The target is a Bacillota protein containing a peptidase S9 prolyl oligopeptidase catalytic domain. Its site is a largely helical surface, bordered by loops and a strand, where acidic side chains mix with polar and hydrophobic ones.

Target sequence: MITIEKEYWNGVPLLHIAEDDKRQEPMPTLVYMHGFTSAKEHNLPLAYLLSERGYRVILPDSLLHGEREKDISDDERQLQFFDIVKQNLDDIEMIYQELVAHQLLDHDRLGLAGTSMGGITTASALTQFSWVKVAAVMMGSPKIHAYAKQLIDHIQNQSTGIELPEAQINALLEDLKEIDLSLQMEKLFDRPLFFWHGQNDRVVPFDHSYRFYEEAIEYYKNPENIRFLKEMDAGHKVSRFAIIELVNWLELQL

Starting binder, a nanobody (VHH): QVQLVESGGGLVQAGGSLRLSCAASGSTSDIIAMGWYRQAPGKQRELVAAISRFGSTNYADSVKGRFTISRGNAKNTVYLQMNSLSVEDTAVYYCAATSRYIPNFDAEPSDFDYWGQGTQVTVSS

Predicted starting complex, target first:
């Protein structure tokens, strides 16, 4: 019987999904990061499908989302987008340390995946965490520095009354280079990496992940370890097909 | 195993600026956050600003908009740019570092394992 437990790990709200009689045993484990304006519950269908196949799934709430929401405007939350991504990296490391400390990982089999903002987080985590053994980027960008430049340019061209000091912009962009996977191809280490992206995505540009994939495949000794799944006529929404293909990929690789 | 060395303190007139720096040495690979605390005579040590390994920041309300915390490229150095200084900013400023997780990056002194010797900042009117 698969159970869903709401837990708090060092103050981070999360859902812990697993087969009930194995919850305290070592299992292969996926951490799945939700998208901007979403919450941990959104990814329960994926978590159920994986748990049926013997995986533990951890679904945390990101800063300012779900149970961590604060009474702020959507514009105020959007201005903190990259701070939320940076906090996600700290949260993922804490979750990993808790999994290890409580002997919940089977043979260090930890995967990381995410949707949109969670996909951007996943790609950035690969630059920092060698213990992420398998990763999946679902309509995210492995080019966080380029994505930030695009968002800042859009804000400055379309917004009246909002001025971003040049020094603060430059400091943010420098910080983001350090977690930009597209600037650090050597950190792939032949690790299994899956991409899904709708070709018509107007929120996170399709070319960010596709152009990265084309370059990255040359860094892989085993070409079966990197996969790109393009969905024709799809926009910024993870399809049921994408979820099923991700689950099948993870069963082969994690 | 981590040593922290502050520099950049001194005497400055009100309205002026100072830049503090802190260099970490030793076993620094596990440091996940660094920050600045200050202690005025007769007062408890209080947060000024902290920055996580990946750049998340936390500022005391009293310094927001005036002070900026940043990290060097090697992540072993943290800086505090202090602008529009007033006499209430007079204190000993301490660099701090930790390898422990801080949820929502709401940093308190008990979250930090390593401390510098401190550097005096004095703001004259």
């Amino acid at each position: 019987m698969i159970t869903i437990e709401k837990e708090y790990w060092n103050g981070v709200p999360l859902l812990h999904i697993a087969e009930d009689d194995k919850r305290q045993e070592p299992m292969p484990t996926l951490v799945y990061m939700h998208g901007f304006t979403s919450a941990k519950e959104h990814n329960l269908p994926l978590a159920y499908l994986l748990s049926e196949r013997g995986y533990r799934v951890i679904l945390p709430d990101s800063l300012l989302h779900g149970e961590r929401e604060k009474d702020i405007s959507d514009d105020e939350r959007q201005l903190q987008f990259f701070d939320i991504v940076k906090q996600n990296l700290d949260d993922i490391e804490m979750i990993y340390q808790e999994l290890v400390a409580h002997q919940l990982l089977d043979h260090d089999r930890l995967g990381l995946a995410g949707t949109s903002m969670g996909g951007i987080t996943t790609a950035s985590a690969l630059t920092q965490f060698s213990w992420v053994k398998v990763a999946a980027v679902m309509m995210g960008s492995p080019k966080i520095h380029a994505y930030a430049k695009q968002l800042i340019d859009h804000i400055q061209n379309q917004s009246t009354g909002i001025e971003l000091p040049e020094a603060q912009i430059n400091a943010l962009l420098e910080d983001l280079k350090e977690i930009d996977l597209s600037l650090q191809m050597e950190k792939l280490f032949d690790r299994p990496l899956f991409f899904w992206h709708g070709q018509n995505d107007r929120v996170v540009p399709f070319d960010h992940s596709y152009r990265f994939y084309e370059e990255a495949i040359e860094y892989y000794k085993n070409p079966e370890n990197i996969r790109f799944l393009k969905e024709m006529d799809a926009g910024h929404k993870v399809s049921r097909f994408a979820i099923i293909e991700l689950v099948n990929w993870l069963e082969l690789q994690l | 195993q981590v040593q922290l060395v502050e520099s950049g303190g001194g005497l400055v007139q009100a309205g002026g600026s100072l830049r503090l720096s802190c260099a970490a040495s030793g076993s620094t690979s596990d440091i996940i956050a660094m920050g600045w605390y200050r202690q005025a005579p007769g007062k408890q040590r209080e947060l000024v600003a902290a920055i996580s390994r990946f750049g998340s920041t936390n500022y005391a309300d009293s310094v927001k908009g005036r002070f900026t915390i940043s990290r060097g490229n090697a992540k072993n150095t943290v800086y505090l740019q202090m602008n529009s200084l007033s006499v209430e900013d007079t204190a000993v400023y301490y660099c701090a570092a930790t390898s422990r997780y801080i949820p929502n990056f709401d940093a308190e002194p008990s979250d930090f394992d390593y401390w510098g010797q401190g550097t005096q900042v004095t703001v004259s009117s």

All structures and binding effects here are computed, so experiments might tell a different story. Numbering runs sequentially along each chain, without an antibody scheme.

At the start, the binder's Ser52, Arg53 and Phe54 in CDR2 gather around the target helix bearing Asp90. In CDR3, Tyr101 and Asn104 reach target Asp91 and Arg68 respectively, while framework Lys75 pairs with target Glu178. Each variant is compared with the baseline, the best design so far.

## Positions 54 and 101

What happens with tyrosine in place of Phe54 and isoleucine in place of Tyr101?

Prediction: The variant is expected to be a far weaker binder. In the baseline, Phe54 rests against target Lys86, Leu89, Asp90, Gln128 and Phe129. Tyr101 lies against target Asn10, Val12, Asp90 and Met94 and hydrogen-bonds to Asp91. Isoleucine lacks its ring and hydroxyl, but the variant cannot be placed reliably, and neither change can be blamed alone.

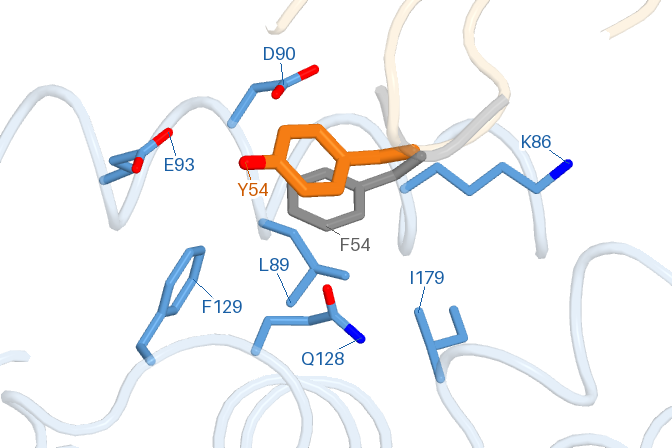
Tyrosine (orange) in place of Phe54 (gray), laid onto the earlier pose, with target residues including Leu89, Gln128 and Phe129 in blue. Dashes in these pictures mark polar contacts in a single prediction; the text counts only contacts that most of the models share.

## Methionine at 53

What does methionine in place of Arg53 do?

Prediction: It is predicted to destabilize the complex greatly. This CDR2 arginine forms a salt bridge with target Glu93, whereas the variant has no dependable pose. Methionine is long but uncharged, which suggests that the charge matters.

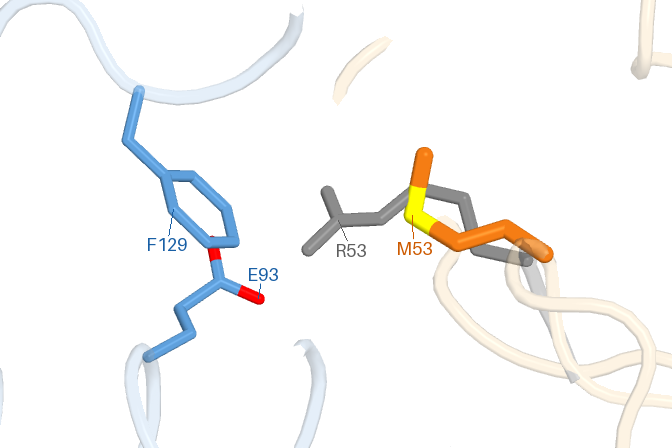
Methionine in place of Arg53, laid onto the earlier pose beside target Glu93 and Phe129.

## Lysine at 52

How does the binder fare with lysine in place of Ser52?

Prediction: A stronger binder is expected, and it becomes the baseline. Serine hydrogen-bonds to target Asp90, while the longer lysine reaches Gln87. Framework Arg71 gains a salt bridge with target Asp175, and the backbones of binder Ile102 and Pro103 bond to target Gln87 and Arg68 respectively. Binder Asn104 loses its hold on target Leu63 and Arg68. The benefit may come from this wider rearrangement, helped by positive charge near an acidic surface.

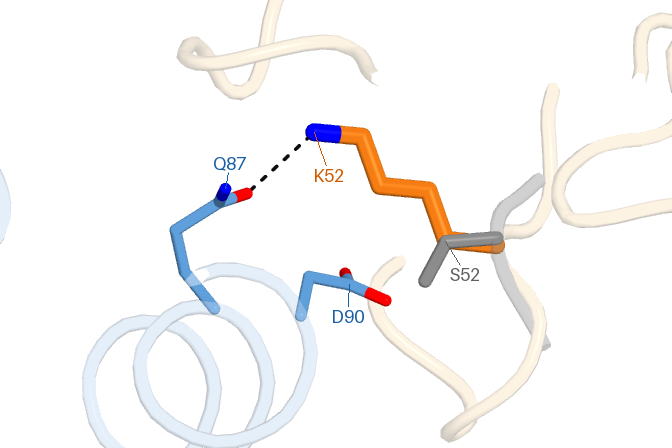
Lysine in place of Ser52, with target Gln87 and Asp90.

## Histidine at 53

What follows from histidine in place of Arg53?

Prediction: This is expected to be a weaker binder. The salt bridge with target Glu93 gives way to glancing contact with Asp90 and Glu93. Histidine is shorter and mostly neutral, so, as with methionine, the likely problem is the loss of a far-reaching positive charge.

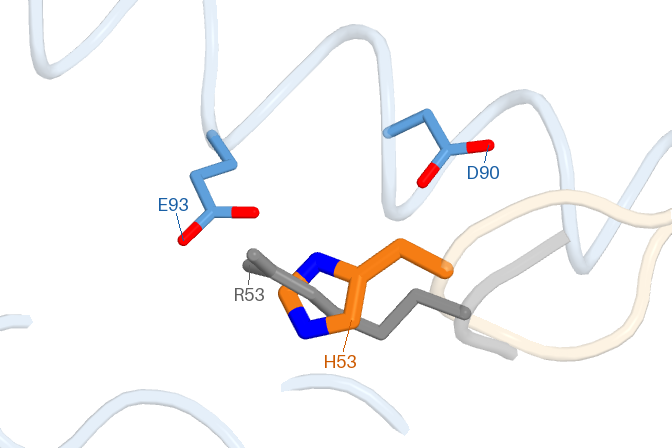
Histidine in place of Arg53, near target Asp90 and Glu93.

## Isoleucine at 105

In CDR3, what is the effect of isoleucine in place of Phe105?

Prediction: Expected binding is about the same, and the baseline stays. Phenylalanine lies against target Leu63, Gln80, Asp83 and Ile84. Isoleucine keeps only Leu63, and binder Arg71 loses its bridge to target Asp175. Hydrophobic contact with Leu63 may be most of what this position needs.

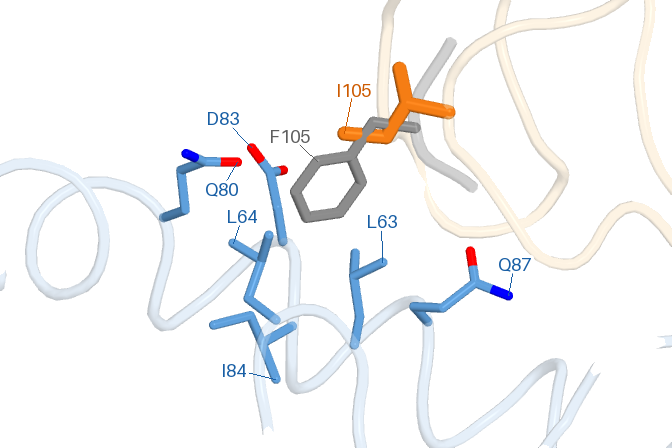
Isoleucine in place of Phe105, with target Leu63, Gln80, Asp83 and Ile84.

## Positions 54 and 103

What about leucine in place of Phe54 together with tyrosine in place of Pro103?

Prediction: The predicted stability of the complex is essentially unchanged, so neither change is kept. Leucine retains target Leu89 and adds packing and a backbone hydrogen bond with Lys86, but gives up Asp90, Gln128 and Phe129. Tyrosine keeps the backbone bond to target Arg68 and adds contacts with Gly11, Val12 and Gln87.

Elsewhere, binder Lys52 and Arg53 gain bridges to target Asp90 and Ser56 bonds to target Asp83, while binder Gly55, Arg71 and Phe105 lose contacts. Gains and losses may simply cancel.

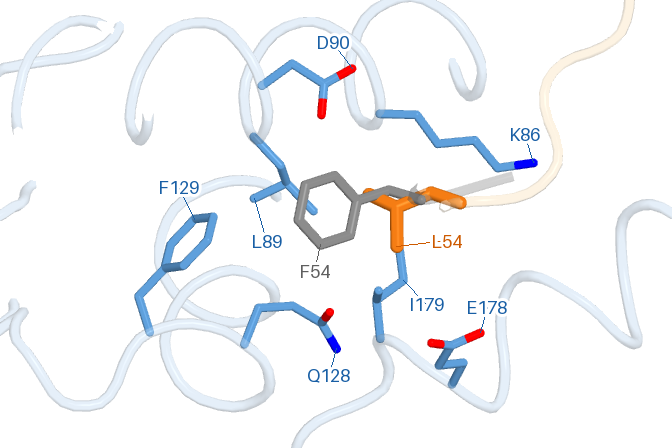
Leucine in place of Phe54, among target Lys86, Leu89, Gln128 and Phe129.

## Positions 55 and 104

How does the complex respond to tryptophan in place of both Gly55 and Asn104?

Prediction: Together they are predicted to destabilize it severely. Glycine's backbone bond to target Lys86 is exchanged for packing against Asp175 and Glu178. Asn104 only grazes target Leu63 and Gln87, whereas its replacement leans on Leu63 and Lys70. Binder Lys52 gains a bridge to target Asp90, and Arg71 loses its bridge to target Asp175. A bulky ring may suit those acidic residues poorly, though the changes are not tested separately.

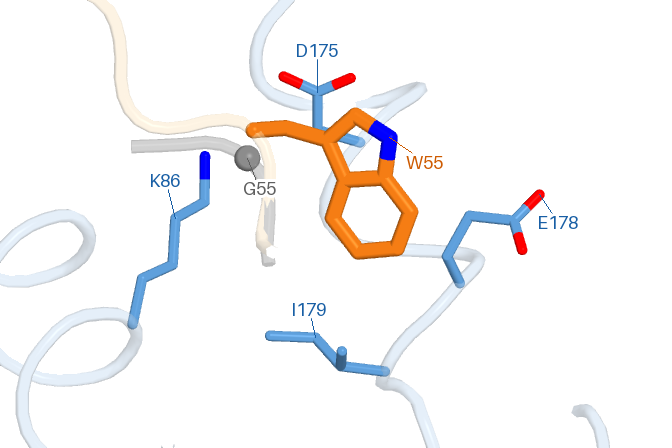
Tryptophan in place of Gly55, with target Lys86, Asp175, Glu178 and Ile179.

## Glutamine at 105

What comes of glutamine in place of Phe105?

Prediction: A much weaker binder is expected. The ring's contacts around target Leu63 and Ile84 vanish, glutamine finds no lasting partner, and the binder shifts. CDR2 gains contacts with target Asp90, but binder Lys52, Gly55 and Arg71 lose their bonds to target Gln87, Lys86 and Asp175 respectively. Since isoleucine is tolerated, polarity is the likelier fault than size.

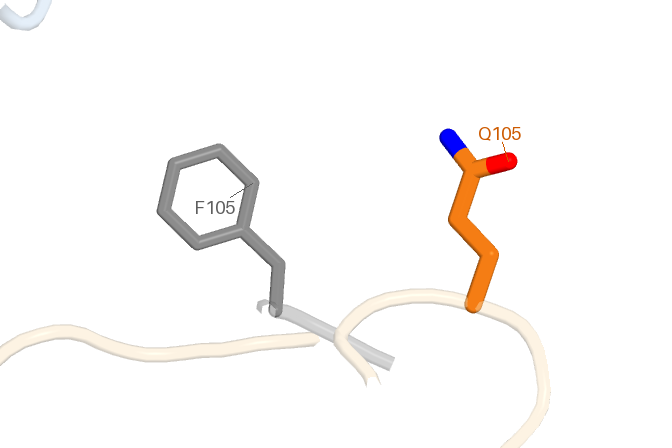
Glutamine in place of Phe105, with the old binder laid onto the new pose and no target residue close enough to draw.

## Histidine at 105

And histidine in place of Phe105?

Prediction: The change is predicted to destabilize the complex. Histidine keeps none of phenylalanine's packing, and the binder shifts with the same gains and losses as for glutamine. A ring alone seems insufficient if it is polar.

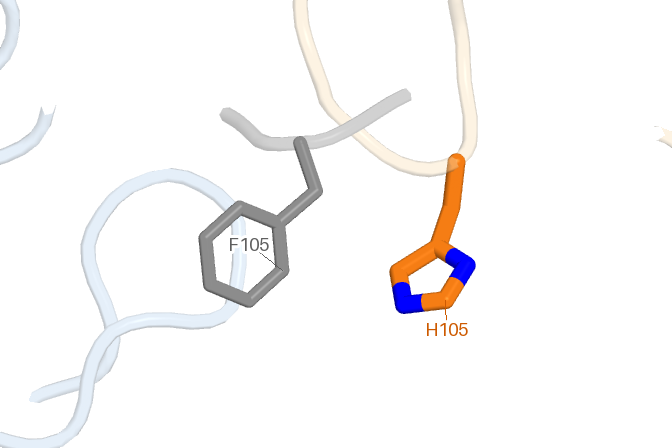
Histidine in place of Phe105, with the old binder laid onto the new pose and no target residue in range.

## Aspartate at 103

How does aspartate in place of Pro103 affect binding?

Prediction: The result is expected to be a weaker binder. A salt bridge replaces the backbone bond to target Arg68, and target Gln87 bonds to binder Tyr101 instead of Ile102. Binder Arg71 and Phe105 lose target Asp175 and Gln80 respectively. The new charge pair apparently does not repay the disturbance to CDR3.

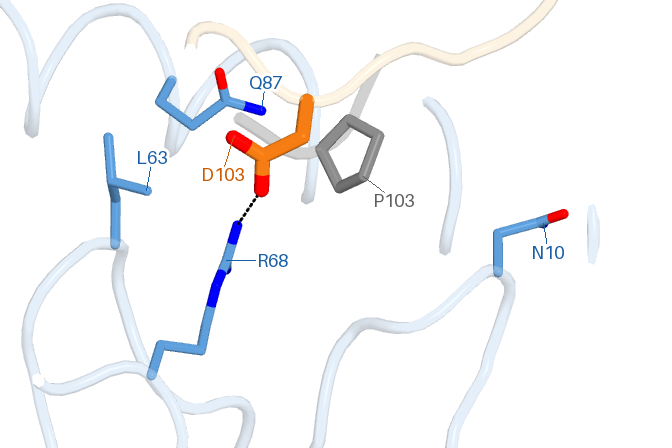
Aspartate in place of Pro103, with target Asn10, Leu63, Arg68 and Gln87.

## Isoleucine at 33

In CDR1, what does isoleucine in place of Ala33 do?

Prediction: It is predicted to destabilize the complex. Neither residue makes lasting contact with the target, although binder Tyr101 gains a bond to target Gln87 and Arg71 loses target Asp175. The contacts do not clearly explain this result.

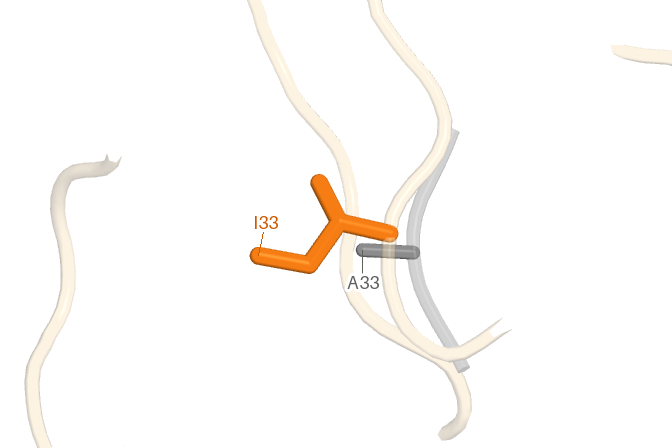
Isoleucine in place of Ala33, with no target residue near enough to show.

## Tryptophan at 54

What happens with tryptophan in place of Phe54?

Prediction: This variant is expected to be a stronger binder, and Trp54 joins Lys52 in the baseline. Tryptophan keeps target Leu89 and Gln128, loses Phe129, and adds Lys86 and Ile179. It also hydrogen-bonds to target Asp90, and its backbone takes over binder Gly55's bond to Lys86. Nearby, binder Arg53 gains a bridge to target Asp90, and Ser56 a bond to target Asp83. A broad ring carrying a hydrogen-bond donor plausibly suits this hydrophobic patch with its acidic edge.

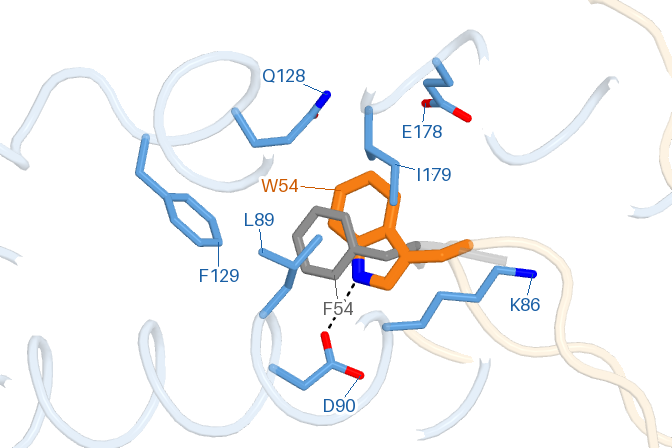
Tryptophan in place of Phe54, among target Lys86, Leu89, Asp90, Gln128 and Ile179.

## Positions 102 and 107

What do leucine in place of Ile102 and proline in place of Ala107 do together?

Prediction: They are predicted to stabilize the complex, and both enter the baseline. Position 102 keeps its backbone bond to target Gln87, and position 107 has no persistent contact before or after. Binder Lys52 gains a bridge to target Asp90, while Phe105 leaves target Leu64, Gln80 and Ile84. Proline might stiffen CDR3, but the contacts explain little and neither change can take sole credit.

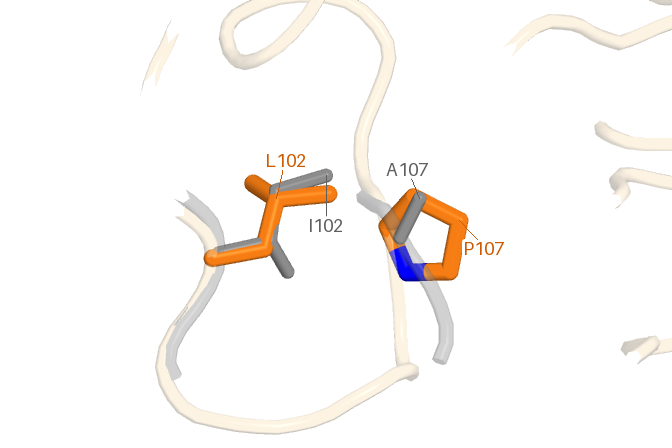
Leucine in place of Ile102 and proline in place of Ala107, with no target residue close enough to draw.

## Positions 54 and 104

How does the binder fare with phenylalanine in place of Trp54 and leucine in place of Asn104?

Prediction: It is expected to be a far weaker binder, and the baseline stands. Phenylalanine rests against target Asp90 and Phe129 again, but loses Glu178, Ile179 and the backbone bond to Lys86. Leucine, like asparagine, only brushes the target near Leu63. The loss agrees with the earlier comparison at position 54, though leucine may contribute.

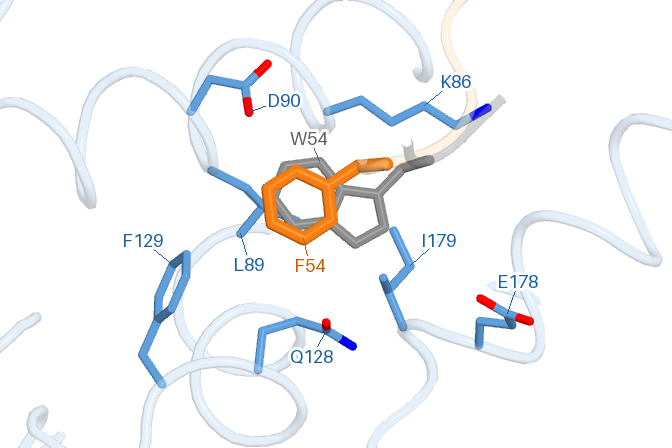
Phenylalanine in place of Trp54, with target Lys86, Leu89, Phe129, Glu178 and Ile179.

## What the target wants

The best design carries lysine in place of Ser52, tryptophan in place of Phe54, leucine in place of Ile102 and proline in place of Ala107. It is expected to be a far stronger binder than the start.

Its sequence: QVQLVESGGGLVQAGGSLRLSCAASGSTSDIIAMGWYRQAPGKQRELVAAIKRWGSTNYADSVKGRFTISRGNAKNTVYLQMNSLSVEDTAVYYCAATSRYLPNFDPEPSDFDYWGQGTQVTVSS

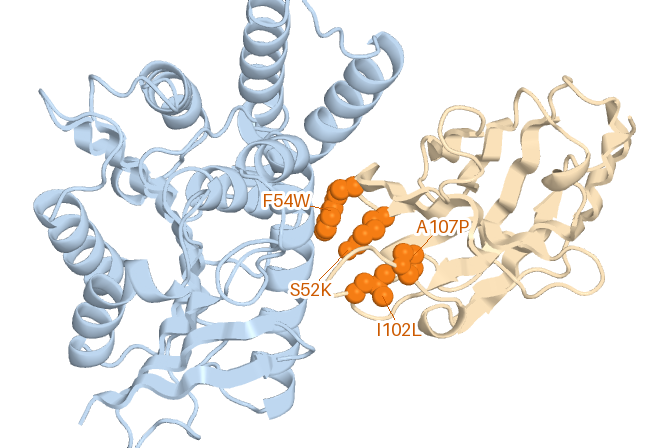
The whole final complex, with the target pale blue, the binder pale orange and side chains that differ from the start as orange spheres.

The predictions favor long, positive side chains facing the target's acids: binder Lys52 at Asp90, Arg53 at Asp90 and Glu93, and framework Arg71 and Lys75 around Asp175 and Glu178. They favor tryptophan at binder position 54, against target Lys86, Leu89 and Ile179. In CDR3, the preferred design keeps Tyr101 against target Val12, Asp91 and Met94, retains backbone bonds from positions 102 and 103, and takes Leu102 and Pro107 as a pair.

The predictions disfavor neutral replacements at binder position 53, polar ones at 105, aspartate at 103, isoleucine at 33 and paired tryptophans at 55 and 104. An added contact is best judged alongside what it displaces elsewhere in the interface.